The target was deoxyuridine 5'-triphosphate nucleotidohydrolase from Actinomycetota.

Target sequence: MSELSVSIKRLDPSVELPSYAYEGDAGLDLRANADVVIEPYQRVLIPTGLAIAIPDGYAGFVQPRSGMALKQGLSIANTPGLIDAHYRGELKVIAVNLDSEKAIHIERGERIAQLVIQQVPVVHLVEVDELDETDRGCGGFGSSGSK

Starting nanobody, numbered sequentially rather than by an antibody scheme: QVQLVESGGGLVQAGGSLRLSCAVSGRISDNFATGWFRQAPGKEREFVAGIQWSFGITYVADSAKGRFTISRDNAKNSVYLQMDSLKPEDTALYYCAATNKILSNGNSLKKAVAYWGQGTQVTVSS

The predicted pose of the binder on its target:
Amino acid sequence: MSELSVSIKRLDPSVELPSYAYEGDAGLDLRANADVVIEPYQRVLIPTGLAIAIPDGYAGFVQPRSGMALKQGLSIANTPGLIDAHYRGELKVIAVNLDSEKAIHIERGERIAQLVIQQVPVVHLVEVDELDETDRGCGGFGSSGSK
Amino acid sequence: QVQLVESGGGLVQAGGSLRLSCAVSGRISDNFATGWFRQAPGKEREFVAGIQWSFGITYVADSAKGRFTISRDNAKNSVYLQMDSLKPEDTALYYCAATNKILSNGNSLKKAVAYWGQGTQVTVSS
Repeated sequence: MSELSVSIKRLDPSVELPSYAYEGDAGLDLRANADVVIEPYQRVLIPTGLAIAIPDGYAGFVQPRSGMALKQGLSIANTPGLIDAHYRGELKVIAVNLDSEKAIHIERGERIAQLVIQQVPVVHLVEVDELDETDRGCGGFGSSGSK
Repeated sequence: QVQLVESGGGLVQAGGSLRLSCAVSGRISDNFATGWFRQAPGKEREFVAGIQWSFGITYVADSAKGRFTISRDNAKNSVYLQMDSLKPEDTALYYCAATNKILSNGNSLKKAVAYWGQGTQVTVSS
């Protein structure tokens, strides 16, 4: 099936459960559970009032919303903020103000981030002496080699 | 409704110590920022100290730095101002203050106070 059931608990019963804003969205809106003021270049920990139980084989990623990032300079210090399948604490957003001059004001209930749930594999590393050759080789970041 | 009730003021000799307490009643978020202001006769109310909630960082105004310590006891819903090495210029009415906002900087409490206490008088004699 294409749907994943994820258990969620309201640590604060007055908060709204996350939802997708539009059909086909990849991220669930996370909302602030407090009024917040963030001075230029500073960061705060914003509570959401929610805890989540992500199933094994999946992880959550807390990411900025593009509108607030562009218009106000709001970002997330550890984006994407990884939430593993065993975490049961309150979801909190480490918000940072990247604007050089203006404080960011957030009202309780305002959307501040999005939560994306993705399937993640369990990795077993197999050490080798040599790797396969590819057209790209060691040429990351658009490099065409040592020319 | 949030109410702030100060206590612990009084008369003290210069060089002495006092501990002010602020009892907070009503609904309080663990994230409330709290602080102290004071007002001497004929002067404007000024910020003394605040606690920034997210990381527990305190800020103390320059006039009191090294002498005053702000602290909080969440179990008792109380905020304290320990005042040591008191000087006559510390004589003022001391107000507990709180905000209903999460602040990135405790100094920002100056612009964000939502609740005031009634004040407690501190008088430092020479």

All structures and binding outcomes here were computed, and none was checked by experiment.

The first variant combined S29F in CDR1 with F55L in CDR2 and ranked better than the starting nanobody. Binder F55 had rested against target R43 and V44, whereas the smaller leucine kept only R43. Position 29 had no lasting contact as either residue, so the contacts did not explain the gain. This variant became the template, the best design so far and the base for further mutations.

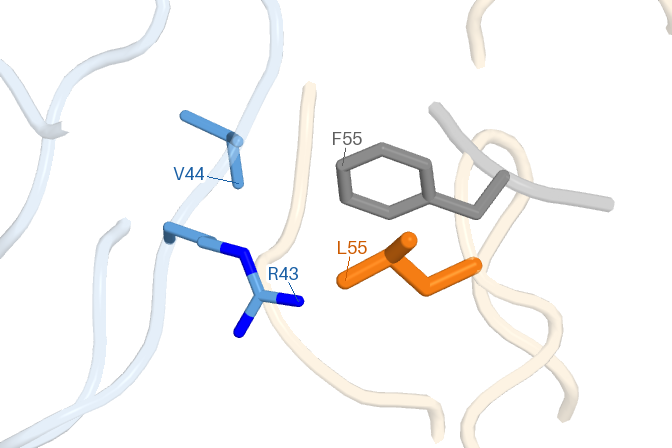
F55L beside target R43 and V44, with the old side chain in gray, the new one in orange and target residues in blue. Only one of the repeated predictions is pictured each time, with dashes for its possible hydrogen bonds; the discussion ignores those that don't recur across predictions.

L103F in CDR3 was strongly disfavored by the calculation. The leucine had lain against V37 on a target strand, and with phenylalanine the nanobody could no longer be placed reliably. The larger, rigid ring may have been hard to accommodate in this template, which kept L103.

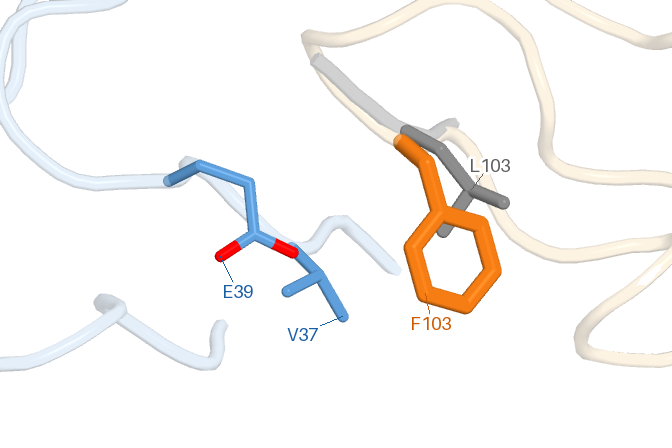
L103F with target V37 and E39.

Together, L55F, S104F and N105Y ranked far worse and were dropped. In the template, binder S104 made a main-chain hydrogen bond with target V37, packed against I38 and Q42, and hydrogen-bonded to Q42 and the E39 backbone. Binder N105 also hydrogen-bonded to target Q42, while L55 touched target R43. The variant had no dependable binding mode. Aromatic rings plausibly crowded the polar network in CDR3, though no mutation was isolated.

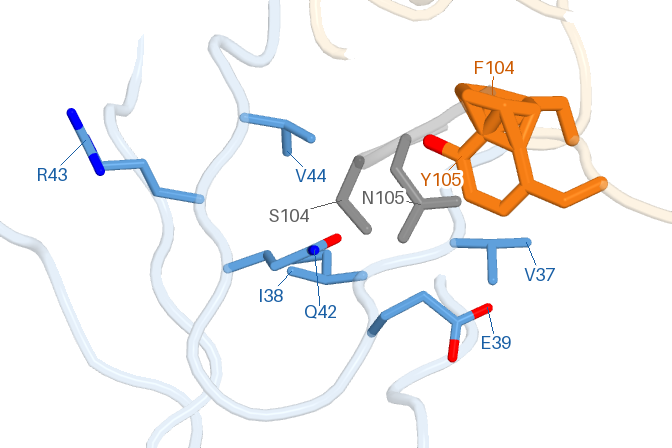
S104F and N105Y laid onto the template's pose, with target V37, I38, E39 and Q42.

Pairing I57T with L103F was predicted to be highly damaging. Binder I57 had no regular partner on the target, L103 had covered target V37, and the new complex was too uncertain to interpret. L103F alone had done similar harm, so little could be learned about the threonine. Neither was kept.

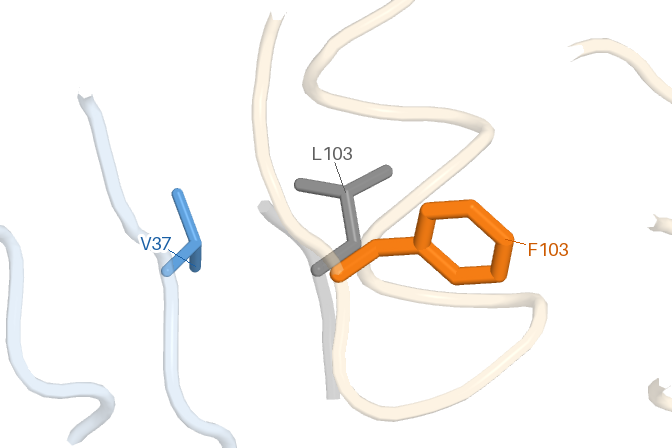
L103F next to target V37.

I102F was predicted to diminish binding sharply. Binder I102 sat among target A34, V36, V44 and P47, its backbone hydrogen-bonded to those of D35 and V37. Phenylalanine left no convincing placement, suggesting that this hydrophobic patch suited a compact, branched side chain and that a ring disturbed the backbone pairing. The isoleucine stayed.

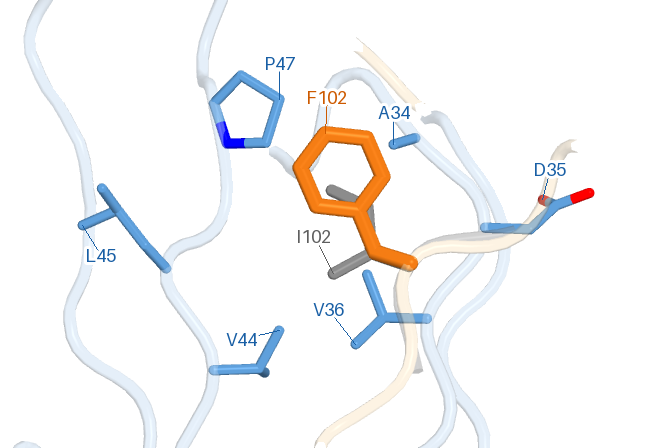
I102F among target A34, D35, V36, V44, L45 and P47.

The calculation favored S108I, which joined the template. The binder's serine had hydrogen-bonded to target E39, while isoleucine made no persistent contact. That bond was apparently dispensable, as polar contacts competing with water often are, but the contacts gave no reason for the improvement.

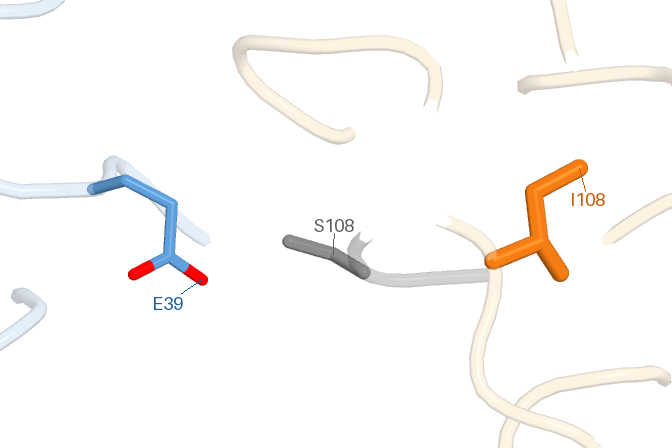
S108I near target E39.

With S104R, the design ranked far below the template. The serine's bonds to target V37, E39 and Q42 gave way to a complex with no trustworthy geometry. Arginine was probably too long for a site where a small hydroxyl lay close to the target backbone, whatever attraction E39 might have offered. S104 was retained.

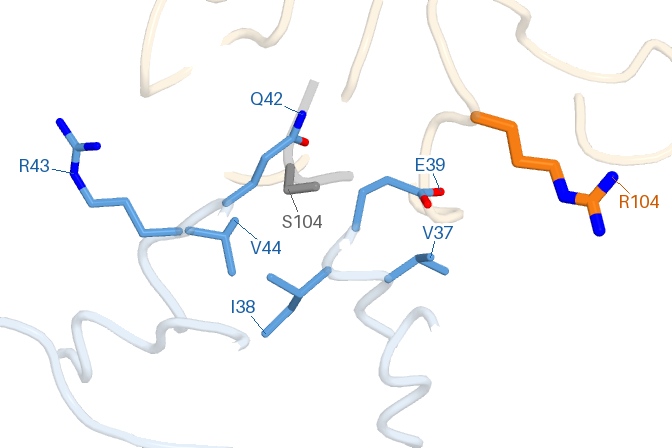
S104R laid onto the template's pose, with target V37, I38, E39 and Q42.

A variant carrying Q52E, L55Y and N105D was heavily disfavored and set aside. Binder Q52 had made no stable contact, L55 had leaned on target R43, and N105 had packed against and hydrogen-bonded to target Q42. No reliable arrangement emerged afterward. An aspartate near target E39 might have been repelled, but its effect could not be separated from the others.

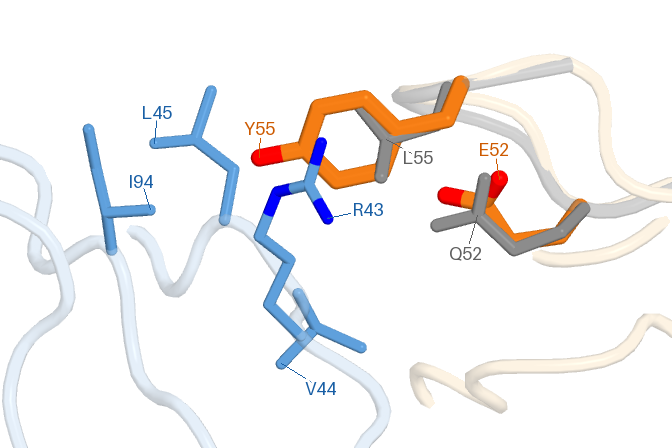
L55Y and Q52E with target R43, V44, L45 and I94.

N107R with A114D ranked worse, leaving the template unchanged. Neither CDR3 position engaged the target consistently before or after mutation, so direct contacts did not account for the loss.

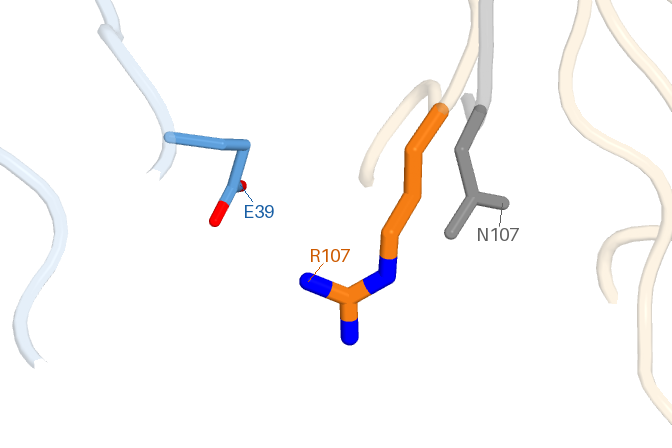
N107R with target E39.

The combination of I57T and N105S was predicted to diminish binding greatly and was discarded. Position 57 still lacked a steady contact. Binder N105 had hydrogen-bonded to target Q42, whereas the shorter serine only grazed Q42 and E39. The lost bond was a plausible cause, although an indirect effect of I57T remained possible.

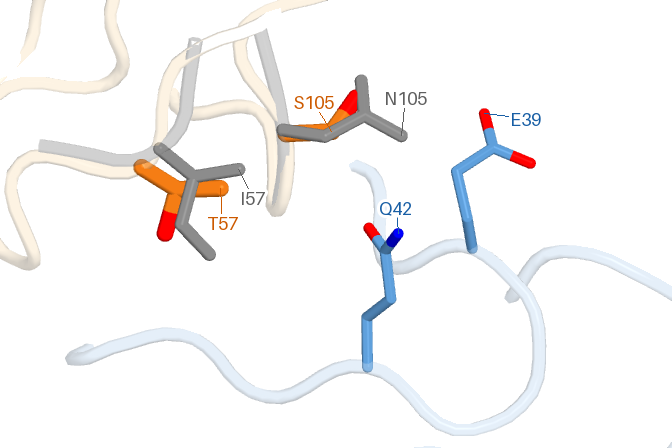
N105S and I57T with target E39 and Q42.

N100R together with N105S was disfavored by the calculation. Binder S105 again merely brushed target Q42, and position 100, previously without a regular contact, now put a positive charge near the target's R108. The nanobody shifted, so that its L55 traded target R43 for L45 and its I102 lost target V36 and V44. Charge repulsion, the missing hydrogen bond and looser packing could each have contributed. The template was kept.

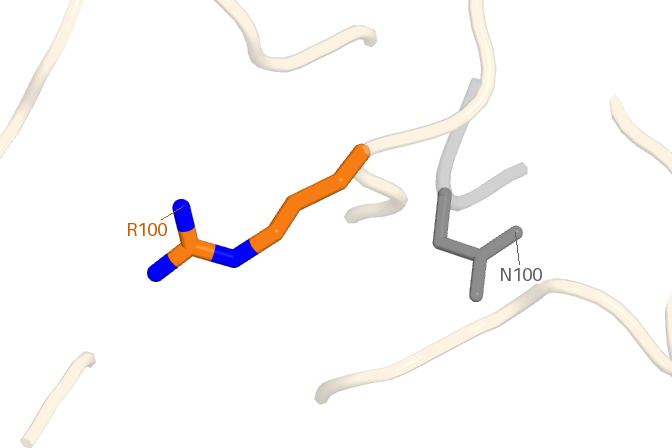
N100R, with no target residue close enough to be drawn.

K101N, I102M and L103A, made together, ranked far worse and were not carried forward. In the template, binder K101 lay against target D35, I102 filled the hydrophobic patch, and L103 covered target V37. The variant could not be positioned with confidence, perhaps because the whole stretch had lost the side-chain support for its backbone pairing.

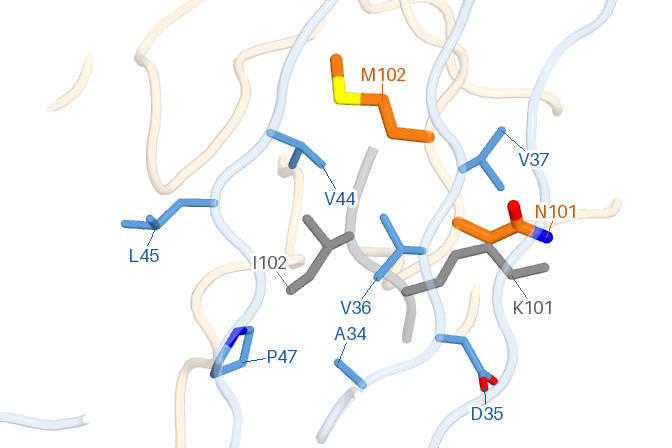
I102M and K101N laid onto the template's pose, with target A34, D35, V36, V44 and P47.

On its own, L103M was predicted to be severely damaging, so leucine remained. Methionine still contacted target V37, and binder N31 even gained a hydrogen bond to the backbone of target L45. These contacts did not explain so large a drop.

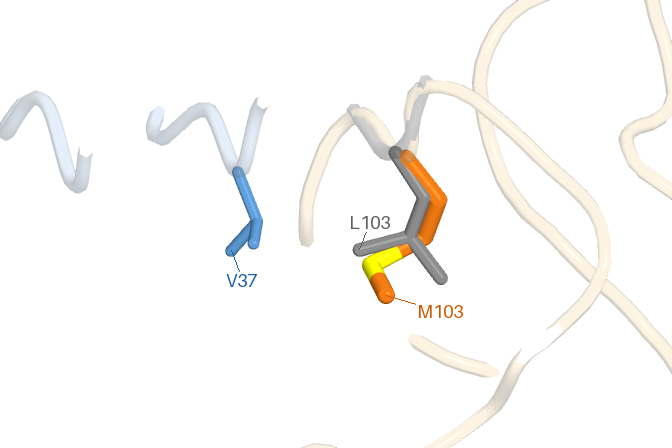
L103M beside target V37.

The set I28T, N100R and A112D was predicted to boost binding, and all three entered the template. Positions 28 and 112 had no sustained contact before or after, and binder R100 only skimmed target A34 and D35. The clearer changes lay elsewhere. In CDR1, F29 now met target D12, and F32 settled against target A34 and P47. Meanwhile binder L55 lost target R43, and N105 lost its earlier packing and hydrogen bond with target Q42. The new aromatic packing may have outweighed those losses, but no single mutation could be credited.

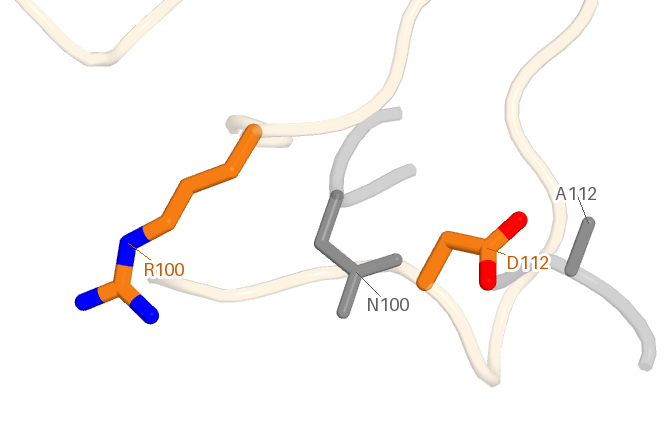
N100R and A112D, with no target residue near enough to be shown.

Made on this template, L103F ranked better and was adopted. Phenylalanine lay against target V37 as leucine had, while binder F29 gained contact with target L11 and binder N105 with target E39. The same mutation had been strongly disfavored before S108I, I28T, N100R and A112D were present. Some of those changes presumably altered how the loops sat, allowing the ring to fit.

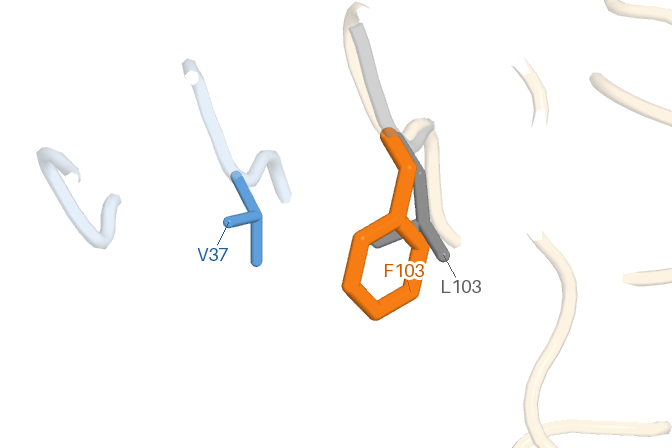
L103F against target V37.

The calculation strongly disfavored S104D, and serine was kept. Aspartate preserved the bonds to the backbones of target V37 and E39, but lost the hydrogen bond to Q42 and the packing on I38, and brought its negative charge close to that of E39. Binder L55 also lost target V44, and N105 lost its contact with target E39 and a backbone hydrogen bond to Q42. Repulsion likely unsettled the surrounding interface.

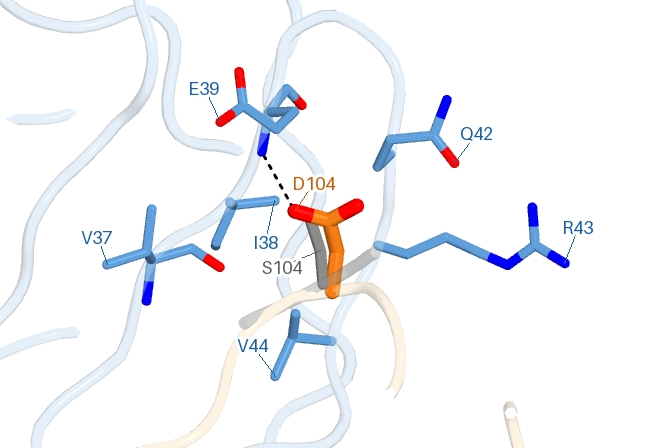
S104D with target V37, I38, E39, Q42, R43 and V44.

Combining L55Q, I102F and S104I was predicted to diminish binding markedly, and the template stood. Binder L55 had packed against target V44 and L45, I102 had occupied the hydrophobic patch, and S104 had bonded to target V37, E39 and Q42. No credible complex was obtained, in line with the earlier single mutations at 102 and 104, though the share of each change was unknown.

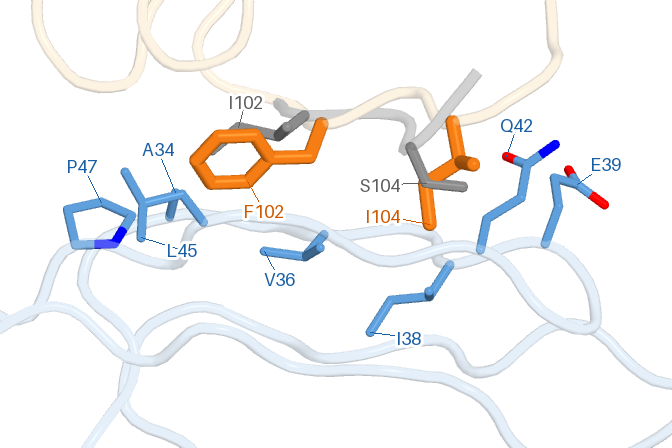
I102F and S104I laid onto the template's pose, with target A34, V36, I38, E39, Q42 and P47.

The best design overall carried I28T, S29F, F55L, N100R, L103F, S108I and A112D. It ranked far better than the starting nanobody, and its interface was predicted with confidence.

Final sequence: QVQLVESGGGLVQAGGSLRLSCAVSGRTFDNFATGWFRQAPGKEREFVAGIQWSLGITYVADSAKGRFTISRDNAKNSVYLQMDSLKPEDTALYYCAATRKIFSNGNILKKDVAYWGQGTQVTVSS

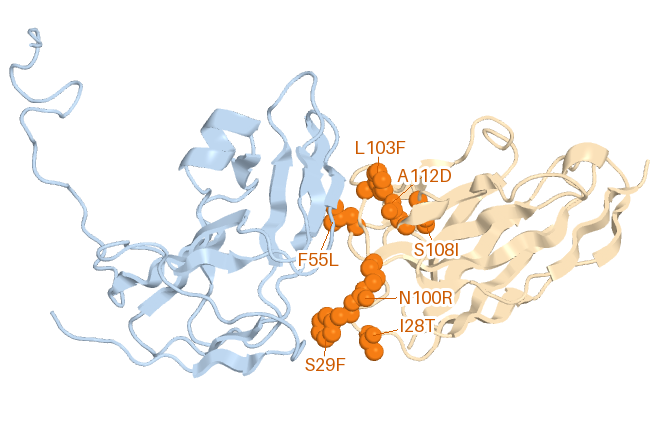
The whole final complex, with the target in pale blue, the binder in pale orange and side chains that differ from the start as orange spheres.

Against this target, the predictions favored a CDR3 that paired its backbone with target D35 and V37, anchored by binder positions 102 and 104. Isoleucine was preferred at 102 for the patch of target A34, V36, V44 and P47. A small, neutral serine was preferred at 104 for hydrogen bonding to target Q42 and the E39 backbone. Alongside them, binder K101 lay on target D35, and every variant that replaced binder N105, next to target E39 and Q42, ranked lower, though always with other mutations present. Position 103 called for leucine or, in the later template only, phenylalanine over target V37. Further packing came from binder F29 on target L11 and D12, F32 on target A34 and P47, S54 on target L45, and L55 on target V44 and L45.

The predictions argued against a ring at 102, methionine at 103, and bulk or charge at 104, including an acid beside target E39. They also suggested that a mutation disfavored on one template could be worth revisiting once the surrounding loops had changed.